Researcher: The binder covers a largely helical surface of an archaeal Roadblock/LAMTOR2 domain-containing protein, where exposed hydrophobic side chains lie beside polar and positively charged ones.

The target is: MNKIDVNELLRLVELNVGSIPLSAVAIIDMNFRIWAVKGKLEDILEVLKKYENVLLSKMKTGEEIHNDGSFLMKVTDKSYVLAAVKNPLLIKIAIANLRGRINALSSFYVLDKLIDESDLSNKNSSPSRTL

The starting design, a 90-residue minibinder, is: PPYTHKDAPDEVYEETVKHQKSLLDSDDPSVITEESVEVAEIMIKSHKDLRESFYEERADEDVEEEKEEIEEQLEEMEELLEELRERLNQ

Predicted structure:
Amino acid sequence: MNKIDVNELLRLVELNVGSIPLSAVAIIDMNFRIWAVKGKLEDILEVLKKYENVLLSKMKTGEEIHNDGSFLMKVTDKSYVLAAVKNPLLIKIAIANLRGRINALSSFYVLDKLIDESDLSNKNSSPSRTL
Amino acid sequence: PPYTHKDAPDEVYEETVKHQKSLLDSDDPSVITEESVEVAEIMIKSHKDLRESFYEERADEDVEEEKEEIEEQLEEMEELLEELRERLNQ
Repeated sequence: MNKIDVNELLRLVELNVGSIPLSAVAIIDMNFRIWAVKGKLEDILEVLKKYENVLLSKMKTGEEIHNDGSFLMKVTDKSYVLAAVKNPLLIKIAIANLRGRINALSSFYVLDKLIDESDLSNKNSSPSRTL
Repeated sequence: PPYTHKDAPDEVYEETVKHQKSLLDSDDPSVITEESVEVAEIMIKSHKDLRESFYEERADEDVEEEKEEIEEQLEEMEELLEELRERLNQ
């Protein structure tokens, strides 16, 4: 089974925001499914509420939305980074660091494949079968 | 809603100078603290790191004008940082 190590994806996010400490990091898809979390899940869920009305499918790679202390960025075709920054004064710097290094997140394309496979699995288990 | 996509070193430069000048130009001298100066130091380090990434990713491109601009940005941020440090120690 070709499983990606989600801890490695989280590490790549932390590395590529530079030396800016994050209090929480999550990787999500366009349906708000959570694929990885570092930090408390309840903190991630609280941060997610700030973006619940965003149409993620309309975002382009490299596009971000941020609030005081957190940001959501599309990093590949199917994957998004949600992060909370310990010092809110550094949020725009963290965003710039990650965007400037988005090519270093090429491992996220493996996650995109898993997302697609998950969607295909749900489709193949469709309840409709005509005889 | 509008957003700007700038080269990442330019984005860091703009935010760094904005932070540094807001401190240097403030009527309240107590805004200059070890914490607010440390924030400027982190911002400048981020610019240096992004500069290295820019040079690496564009090593086969003719970007000498952009490199010169990035180096000028760094010089300005370091000068403002020195001024902040002087005021912090007074």

How do they meet?

Modeller: All structures and binding outcomes here are predictions from modelling, not measurements. The binder's first two helices lie across the target's Leu89, Leu90 and Ile93, reaching its Lys92, Asn97, Arg99 and Arg101. Each candidate makes substitutions in the running best, initially the starting design.

Researcher: Are P1S, H5L and H19Y together expected to enhance or reduce affinity?

Modeller: Expected to enhance it, so they carry forward. In helix 1, Leu5 grazes the target's Gly100, where His5 grazed its Arg99, and Tyr19 gains a light touch on its Leu89. Position 1 stays unengaged, while binder Val39 loses target Leu89 and binder Leu50 loses target Arg101. Leucine may suit the exposed backbone at a glycine, but no substitution can take individual credit.

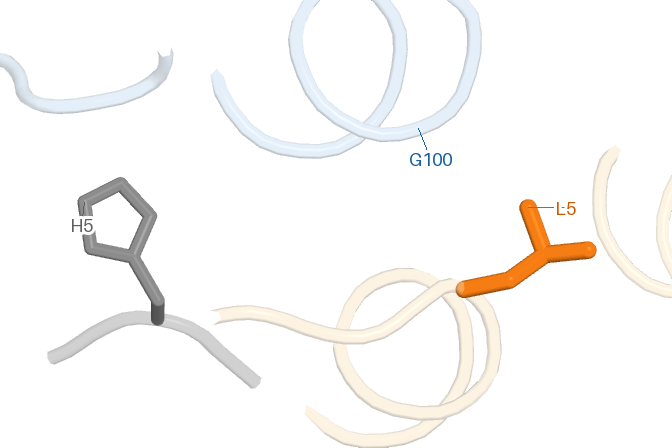
H5L near target Gly100, with the old binder laid onto the new pose, the old side chain gray, the new one orange and target residues blue. These views use one predicted model apiece and draw its polar contacts as dashes; the text follows the consensus of the predictions, so the two can differ.

Researcher: Relative to the running best, would Y3Q, A8I and S46V raise or lower binding?

Modeller: Lower it sharply, most likely, and no reliable complex emerges. In the running best, loop residue Tyr3 rests against the target's Arg99, Ala8 skims its Ala96 and Gly100, and Ser46 in helix 2 hydrogen-bonds to its Asn97. Valine cannot make that side-chain bond and isoleucine may crowd position 8, though the effects are inseparable.

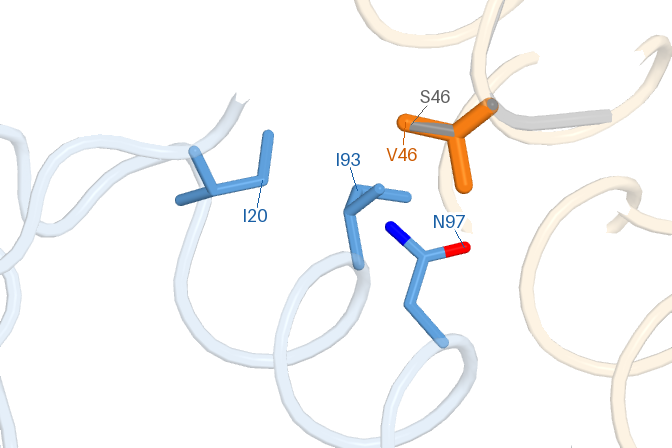
S46V laid onto the earlier pose, with target Ile20, Ile93 and Asn97.

Researcher: True or false: the K6Y variant binds less tightly than the running best.

Modeller: False; it is predicted to bind more tightly and becomes the running best. Neither lysine nor tyrosine at this helix 1 position holds a contact with the target, and binder Glu15 loses a salt bridge to target Lys92. The contacts don't explain the gain.

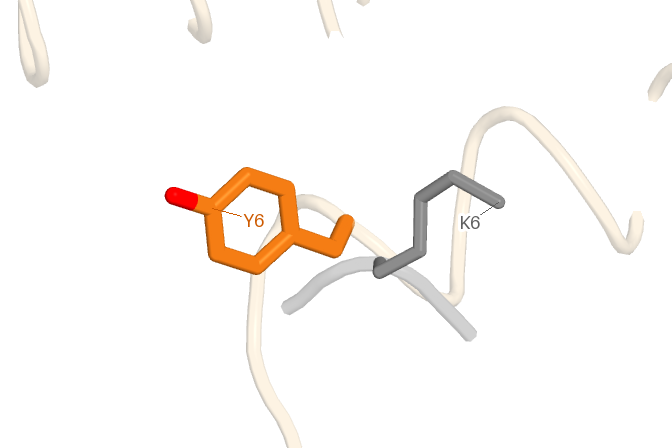
K6Y, with no target residue close enough to draw.

Researcher: Should A8S, D49G and S53E enhance or reduce affinity?

Modeller: They should reduce it greatly, and the binder's placement becomes uncertain. In helix 2, Ser53 and the backbone of Asp49 both hydrogen-bond to the target's Arg101, while serine would bring a hydroxyl into Ala8's close approach to the target. Either region could be disturbed.

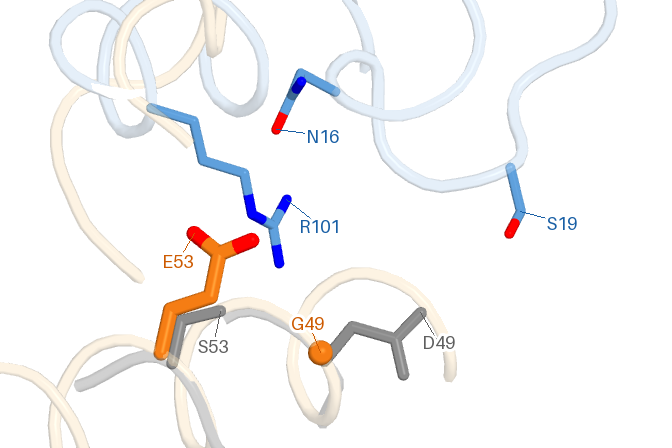
S53E and D49G laid onto the earlier pose, with target Asn16, Ser19 and Arg101.

Researcher: Would E11Q, V39M and S46N raise or lower binding?

Modeller: Lower it steeply, most likely, leaving no dependable pose. Glu11 in helix 1 lies against the target's Ala96 and forms a salt bridge with its Arg99, which neutral glutamine cannot do. Larger side chains might also misfit where Val39 meets the target's Leu89 and Leu90, or where Ser46 meets its Asn97.

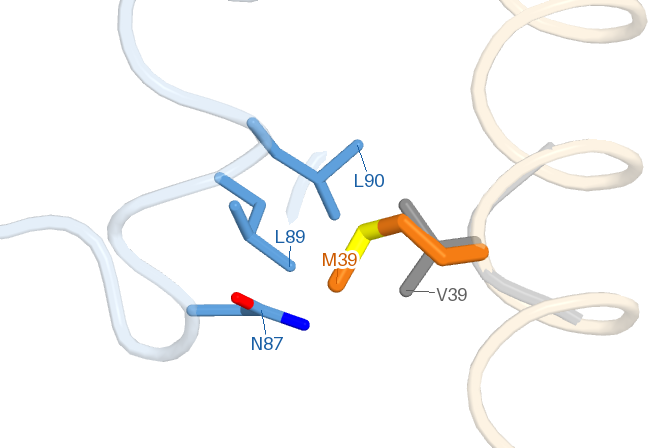
V39M laid onto the earlier pose, with target Asn87, Leu89 and Leu90.

Researcher: True or false: E11Y, E15H and L50E together make binding less tight.

Modeller: True, far less tight by prediction, with no trustworthy arrangement of the complex. The binder gives up Glu11 and Glu15, acids facing the target's Arg99 and Lys92. It also puts a charge where Leu50 lies against the target's Asn97 and Arg101. Any of these could contribute.

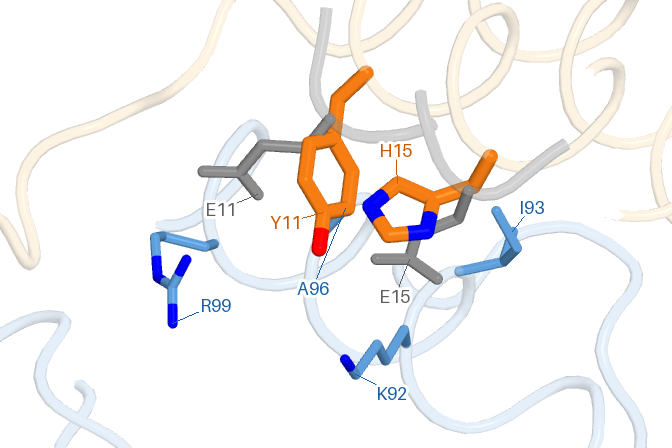
E11Y and E15H, with target Lys92, Ile93, Ala96 and Arg99.

Researcher: Is V12L expected to enhance or reduce affinity?

Modeller: Expected to reduce it drastically; the binder no longer settles convincingly on the target. Val12 in helix 1 sits against the target's Ile93. Leucine is also hydrophobic, but it is longer and branches farther out, so I infer that this spot demands a particular shape.

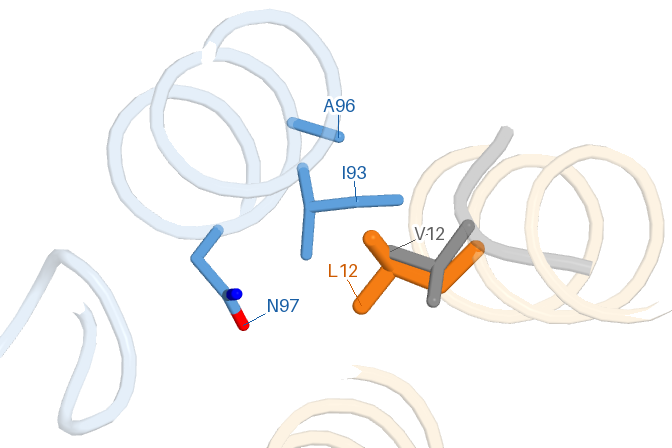
V12L, with target Ile93, Ala96 and Asn97.

Researcher: Would A8S, E11D and D49G raise or lower binding?

Modeller: Lower it a great deal, most likely, with the pose left in doubt. Aspartate keeps Glu11's charge but may fall short of the target's Arg99. A8S and D49G again alter the residues beside the target's Ala96 and Arg101, so reach is only one possible cause.

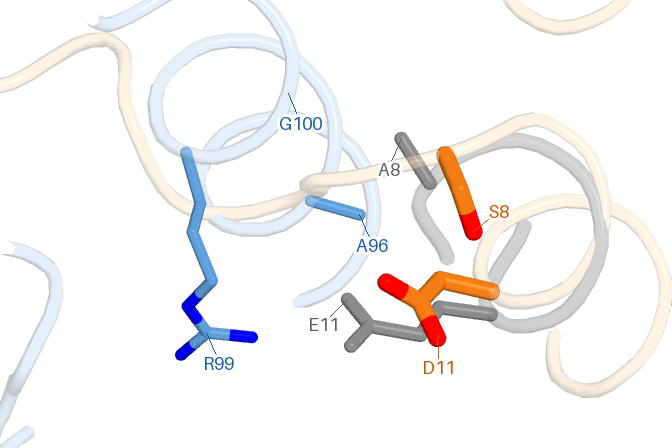
E11D and A8S laid onto the earlier pose, with target Ala96, Arg99 and Gly100.

Researcher: True or false: the variant with L5Y, E11Q and L50H binds less tightly.

Modeller: True, it is modelled as much weaker. Leu5 lay against the target's Gly100, whereas Tyr5 finds no lasting partner. Gln11 trades the salt bridge to target Arg99 for a hydrogen bond and loses target Ala96. His50 keeps Leu50's contacts and adds a hydrogen bond to target Asn97, apparently without making up for the losses.

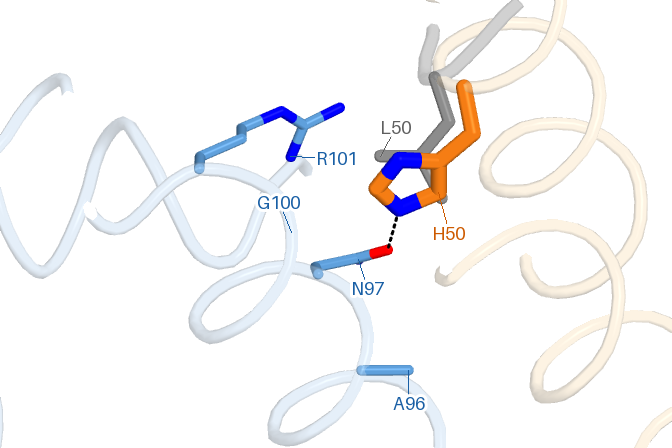
L50H, with target Ala96, Asn97, Gly100 and Arg101.

Researcher: Should D49G alone enhance or reduce affinity?

Modeller: It should enhance it, and it joins the running best. The hydrogen bond to the target's Arg101 uses the binder's backbone, so glycine keeps it. Dropping the side chain may ease the approach, though the contacts don't establish that. The earlier losses involving D49G probably came from its companion substitutions.

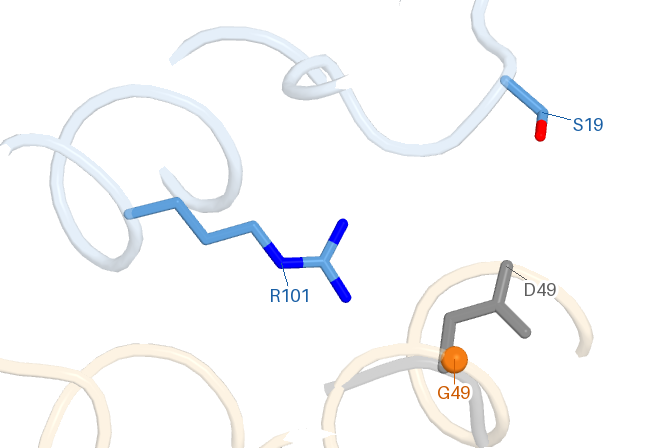
D49G, with target Ser19 and Arg101.

Researcher: Would A8G, E11D and S53D raise or lower binding?

Modeller: Lower it substantially, most likely. Gly8 loses touch with the target's Gly100, and Asp11 only brushes its Ala96 and Arg99, without a salt bridge. Asp53 forms a salt bridge to target Arg101 and binder Leu50 regains contact there, but Gly49's backbone bond disappears. The shorter helix 1 side chains plausibly loosen the fit.

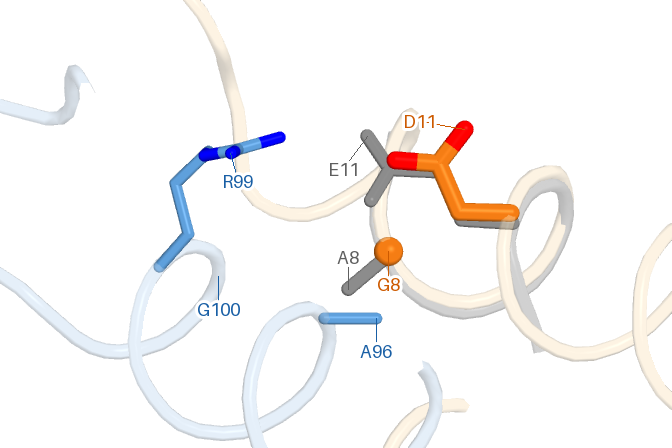
E11D and A8G, with target Ala96, Arg99 and Gly100.

Researcher: True or false: V12A, I42A and G49A together make binding less tight.

Modeller: True, the predicted drop is large. Ala12 only skims the target's Ile93 and nearby residues, though Ala42 still meets its Leu90. Ala49 loses the backbone bond to target Arg101, and Ser53's bond goes too. Binder Ser46 picks up target Gly18 and Ile20, and binder Glu57 pairs with target Arg101. This suggests a shifted helix 2 and poorer hydrophobic filling.

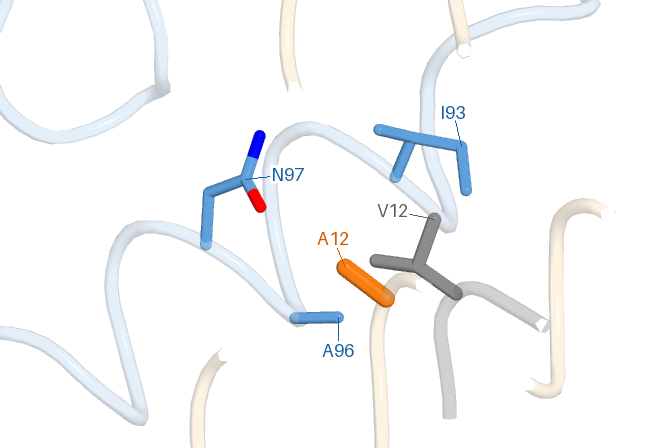
V12A, with target Ile93, Ala96 and Asn97.

Researcher: Is A8G alone expected to enhance or reduce affinity?

Modeller: Expected to reduce it severely. Position 8 still grazes the target's Ala96 but leaves its Gly100, with which binder Leu5 also loses a backbone hydrogen bond. Alanine's methyl may both fill a small gap and steady helix 1. That would fit the poor results of candidates carrying serine or isoleucine here.

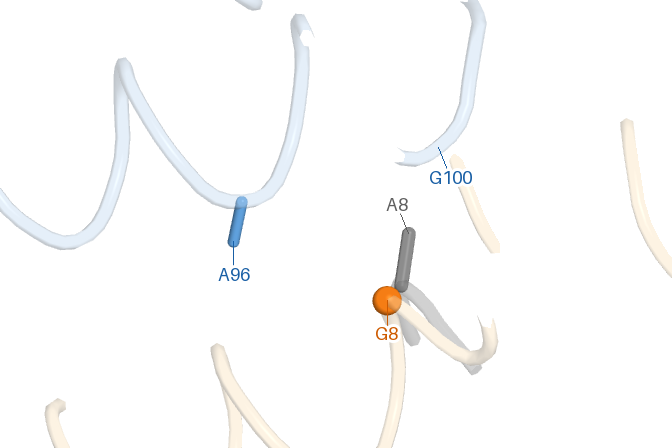
A8G, with target Ala96 and Gly100.

Researcher: Would E11R, I42M and L50P raise or lower binding?

Modeller: Lower it heavily, most likely, and no credible pose remains. Arg11 would face the like charge of the target's Arg99. Methionine reshapes Ile42's contact with target Leu90, and proline could distort helix 2 where Leu50 meets target Asn97. Their shares are unknown.

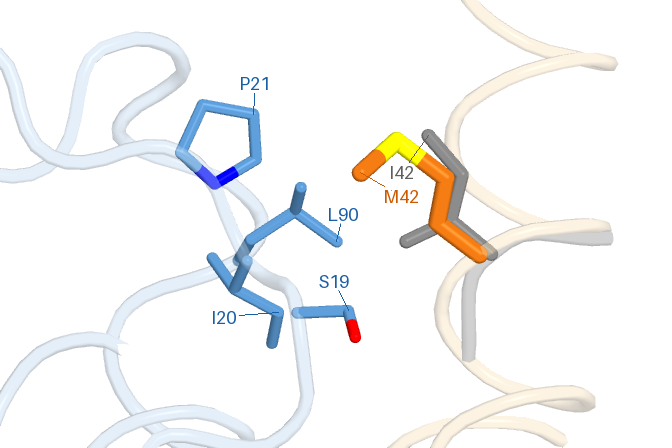
I42M, with target Ser19, Ile20, Pro21 and Leu90.

Researcher: True or false: the S53D variant binds less tightly than the running best.

Modeller: False; predicted binding is roughly equal, and Ser53 stays. Its hydrogen bond to the target's Arg101 becomes a salt bridge, but Gly49 loses its backbone bond to that same arginine. The gain and loss may cancel.

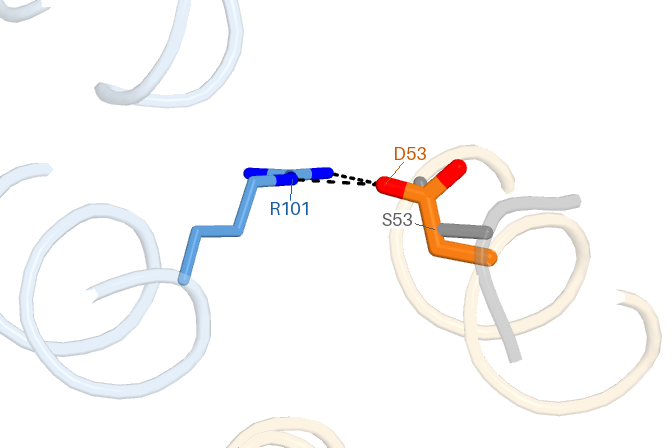
S53D, with target Arg101.

Researcher: Should P2Y, L5S and E15I enhance or reduce affinity?

Modeller: They should reduce it. Tyr2 loses Pro2's faint contact with the target's Thr61, and Ser5 stays against its Gly100 without the backbone hydrogen bond. Ile15 meets target Lys92 and Ile93 but cannot complement the lysine's charge. Binder Lys45 and Ser46 gain contacts with target Ser19 and Gly18, respectively, which apparently fail to compensate.

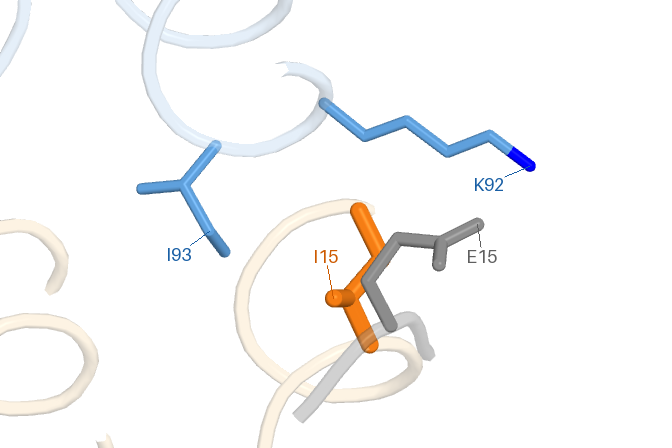
E15I, with target Lys92 and Ile93.

Researcher: Would P9A, D10N and S26D raise or lower binding?

Modeller: Raise it, most likely, and all three carry forward. None of these positions, two in helix 1 and one in a loop, engages the target before or after. Binder Leu5 even loses its backbone bond to target Gly100, and binder Glu11 leaves target Ala96. An effect on the binder's own fold is conceivable, but the contacts offer no explanation.

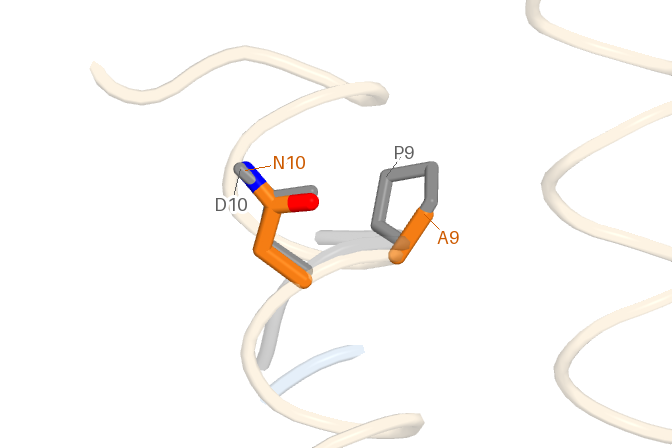
P9A and D10N, with no target residue near enough to draw.

Researcher: True or false: the variant with Y3E, V12E and E15D binds less tightly.

Modeller: True, it is predicted to be far weaker, with no well-defined pose. It removes Tyr3's ring from the target's Arg99 and Gly100 and shortens Glu15, which currently forms a salt bridge with target Lys92. Glu12 would also place a charge against the target's hydrophobic Ile93, a plausible cause, though not an isolated one.

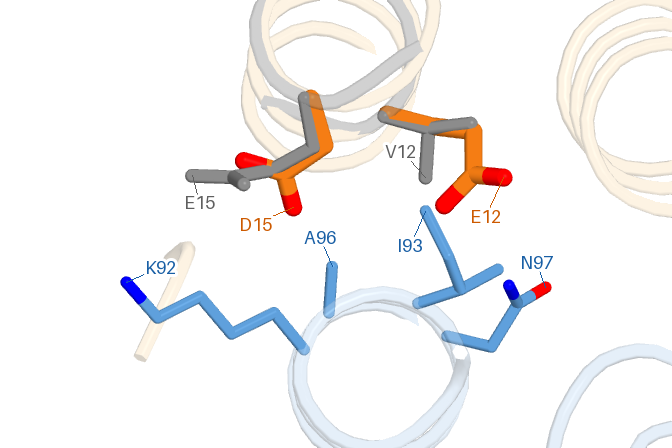
V12E and E15D laid onto the earlier pose, with target Lys92, Ile93, Ala96 and Asn97.

Researcher: Is Y3H expected to enhance or reduce affinity?

Modeller: Expected to do neither, so Tyr3 stays. His3 lets go of the target's Arg99 and Gly100, while binder Thr4 settles against target Gly100 and binder Glu11 regains target Ala96. Neighbours seem able to compensate for the tyrosine.

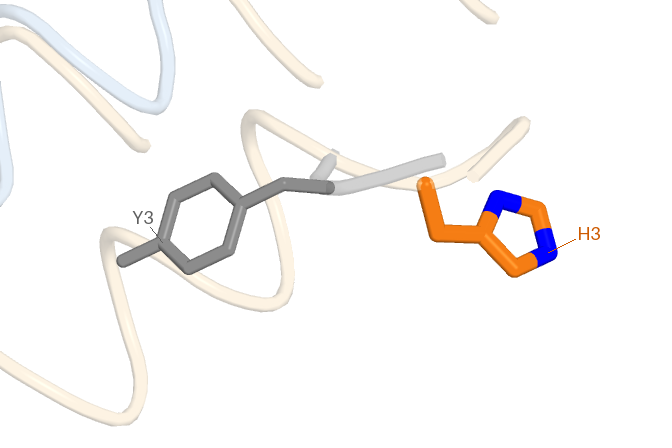
Y3H, with the old binder laid onto the new pose and no target residue close enough to draw.

Researcher: Which design is best overall?

Modeller: The one carrying P1S, H5L, K6Y, P9A, D10N, H19Y, S26D and D49G. It is predicted to bind far better than the start, with a confidently modelled interface.

Its sequence is: SPYTLYDAANEVYEETVKYQKSLLDDDDPSVITEESVEVAEIMIKSHKGLRESFYEERADEDVEEEKEEIEEQLEEMEELLEELRERLNQ

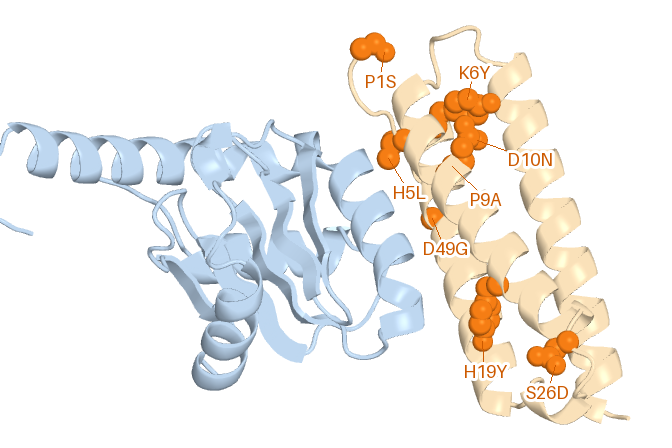
The final complex, with the target pale blue, the binder pale orange and side chains that differ from the start as orange spheres.

Researcher: What does this target want from a binder?

Modeller: The predictions favor closely fitted hydrophobic side chains on its Leu89, Leu90 and Ile93, supplied by the binder's Val12, Val39, Ile42 and Met43. They favor alanine at binder position 8, near target Ala96, and are consistent with leucine at 5 against target Gly100.

Around that core, they favor binder Glu11 and Glu15 reaching the target's Arg99 and Lys92, and binder Ser46 and Leu50 at its Asn97, although those positions change only in combinations. The target's Arg101 is served by the backbone of binder Gly49 and by serine or aspartate at 53. Binder position 3 tolerates tyrosine or histidine.

The clearest things to avoid are leucine at 12 and glycine at 8. Less certainly, avoid shrinking or charging position 12, shortening, neutralizing or reversing the acid at 11, and putting proline into helix 2.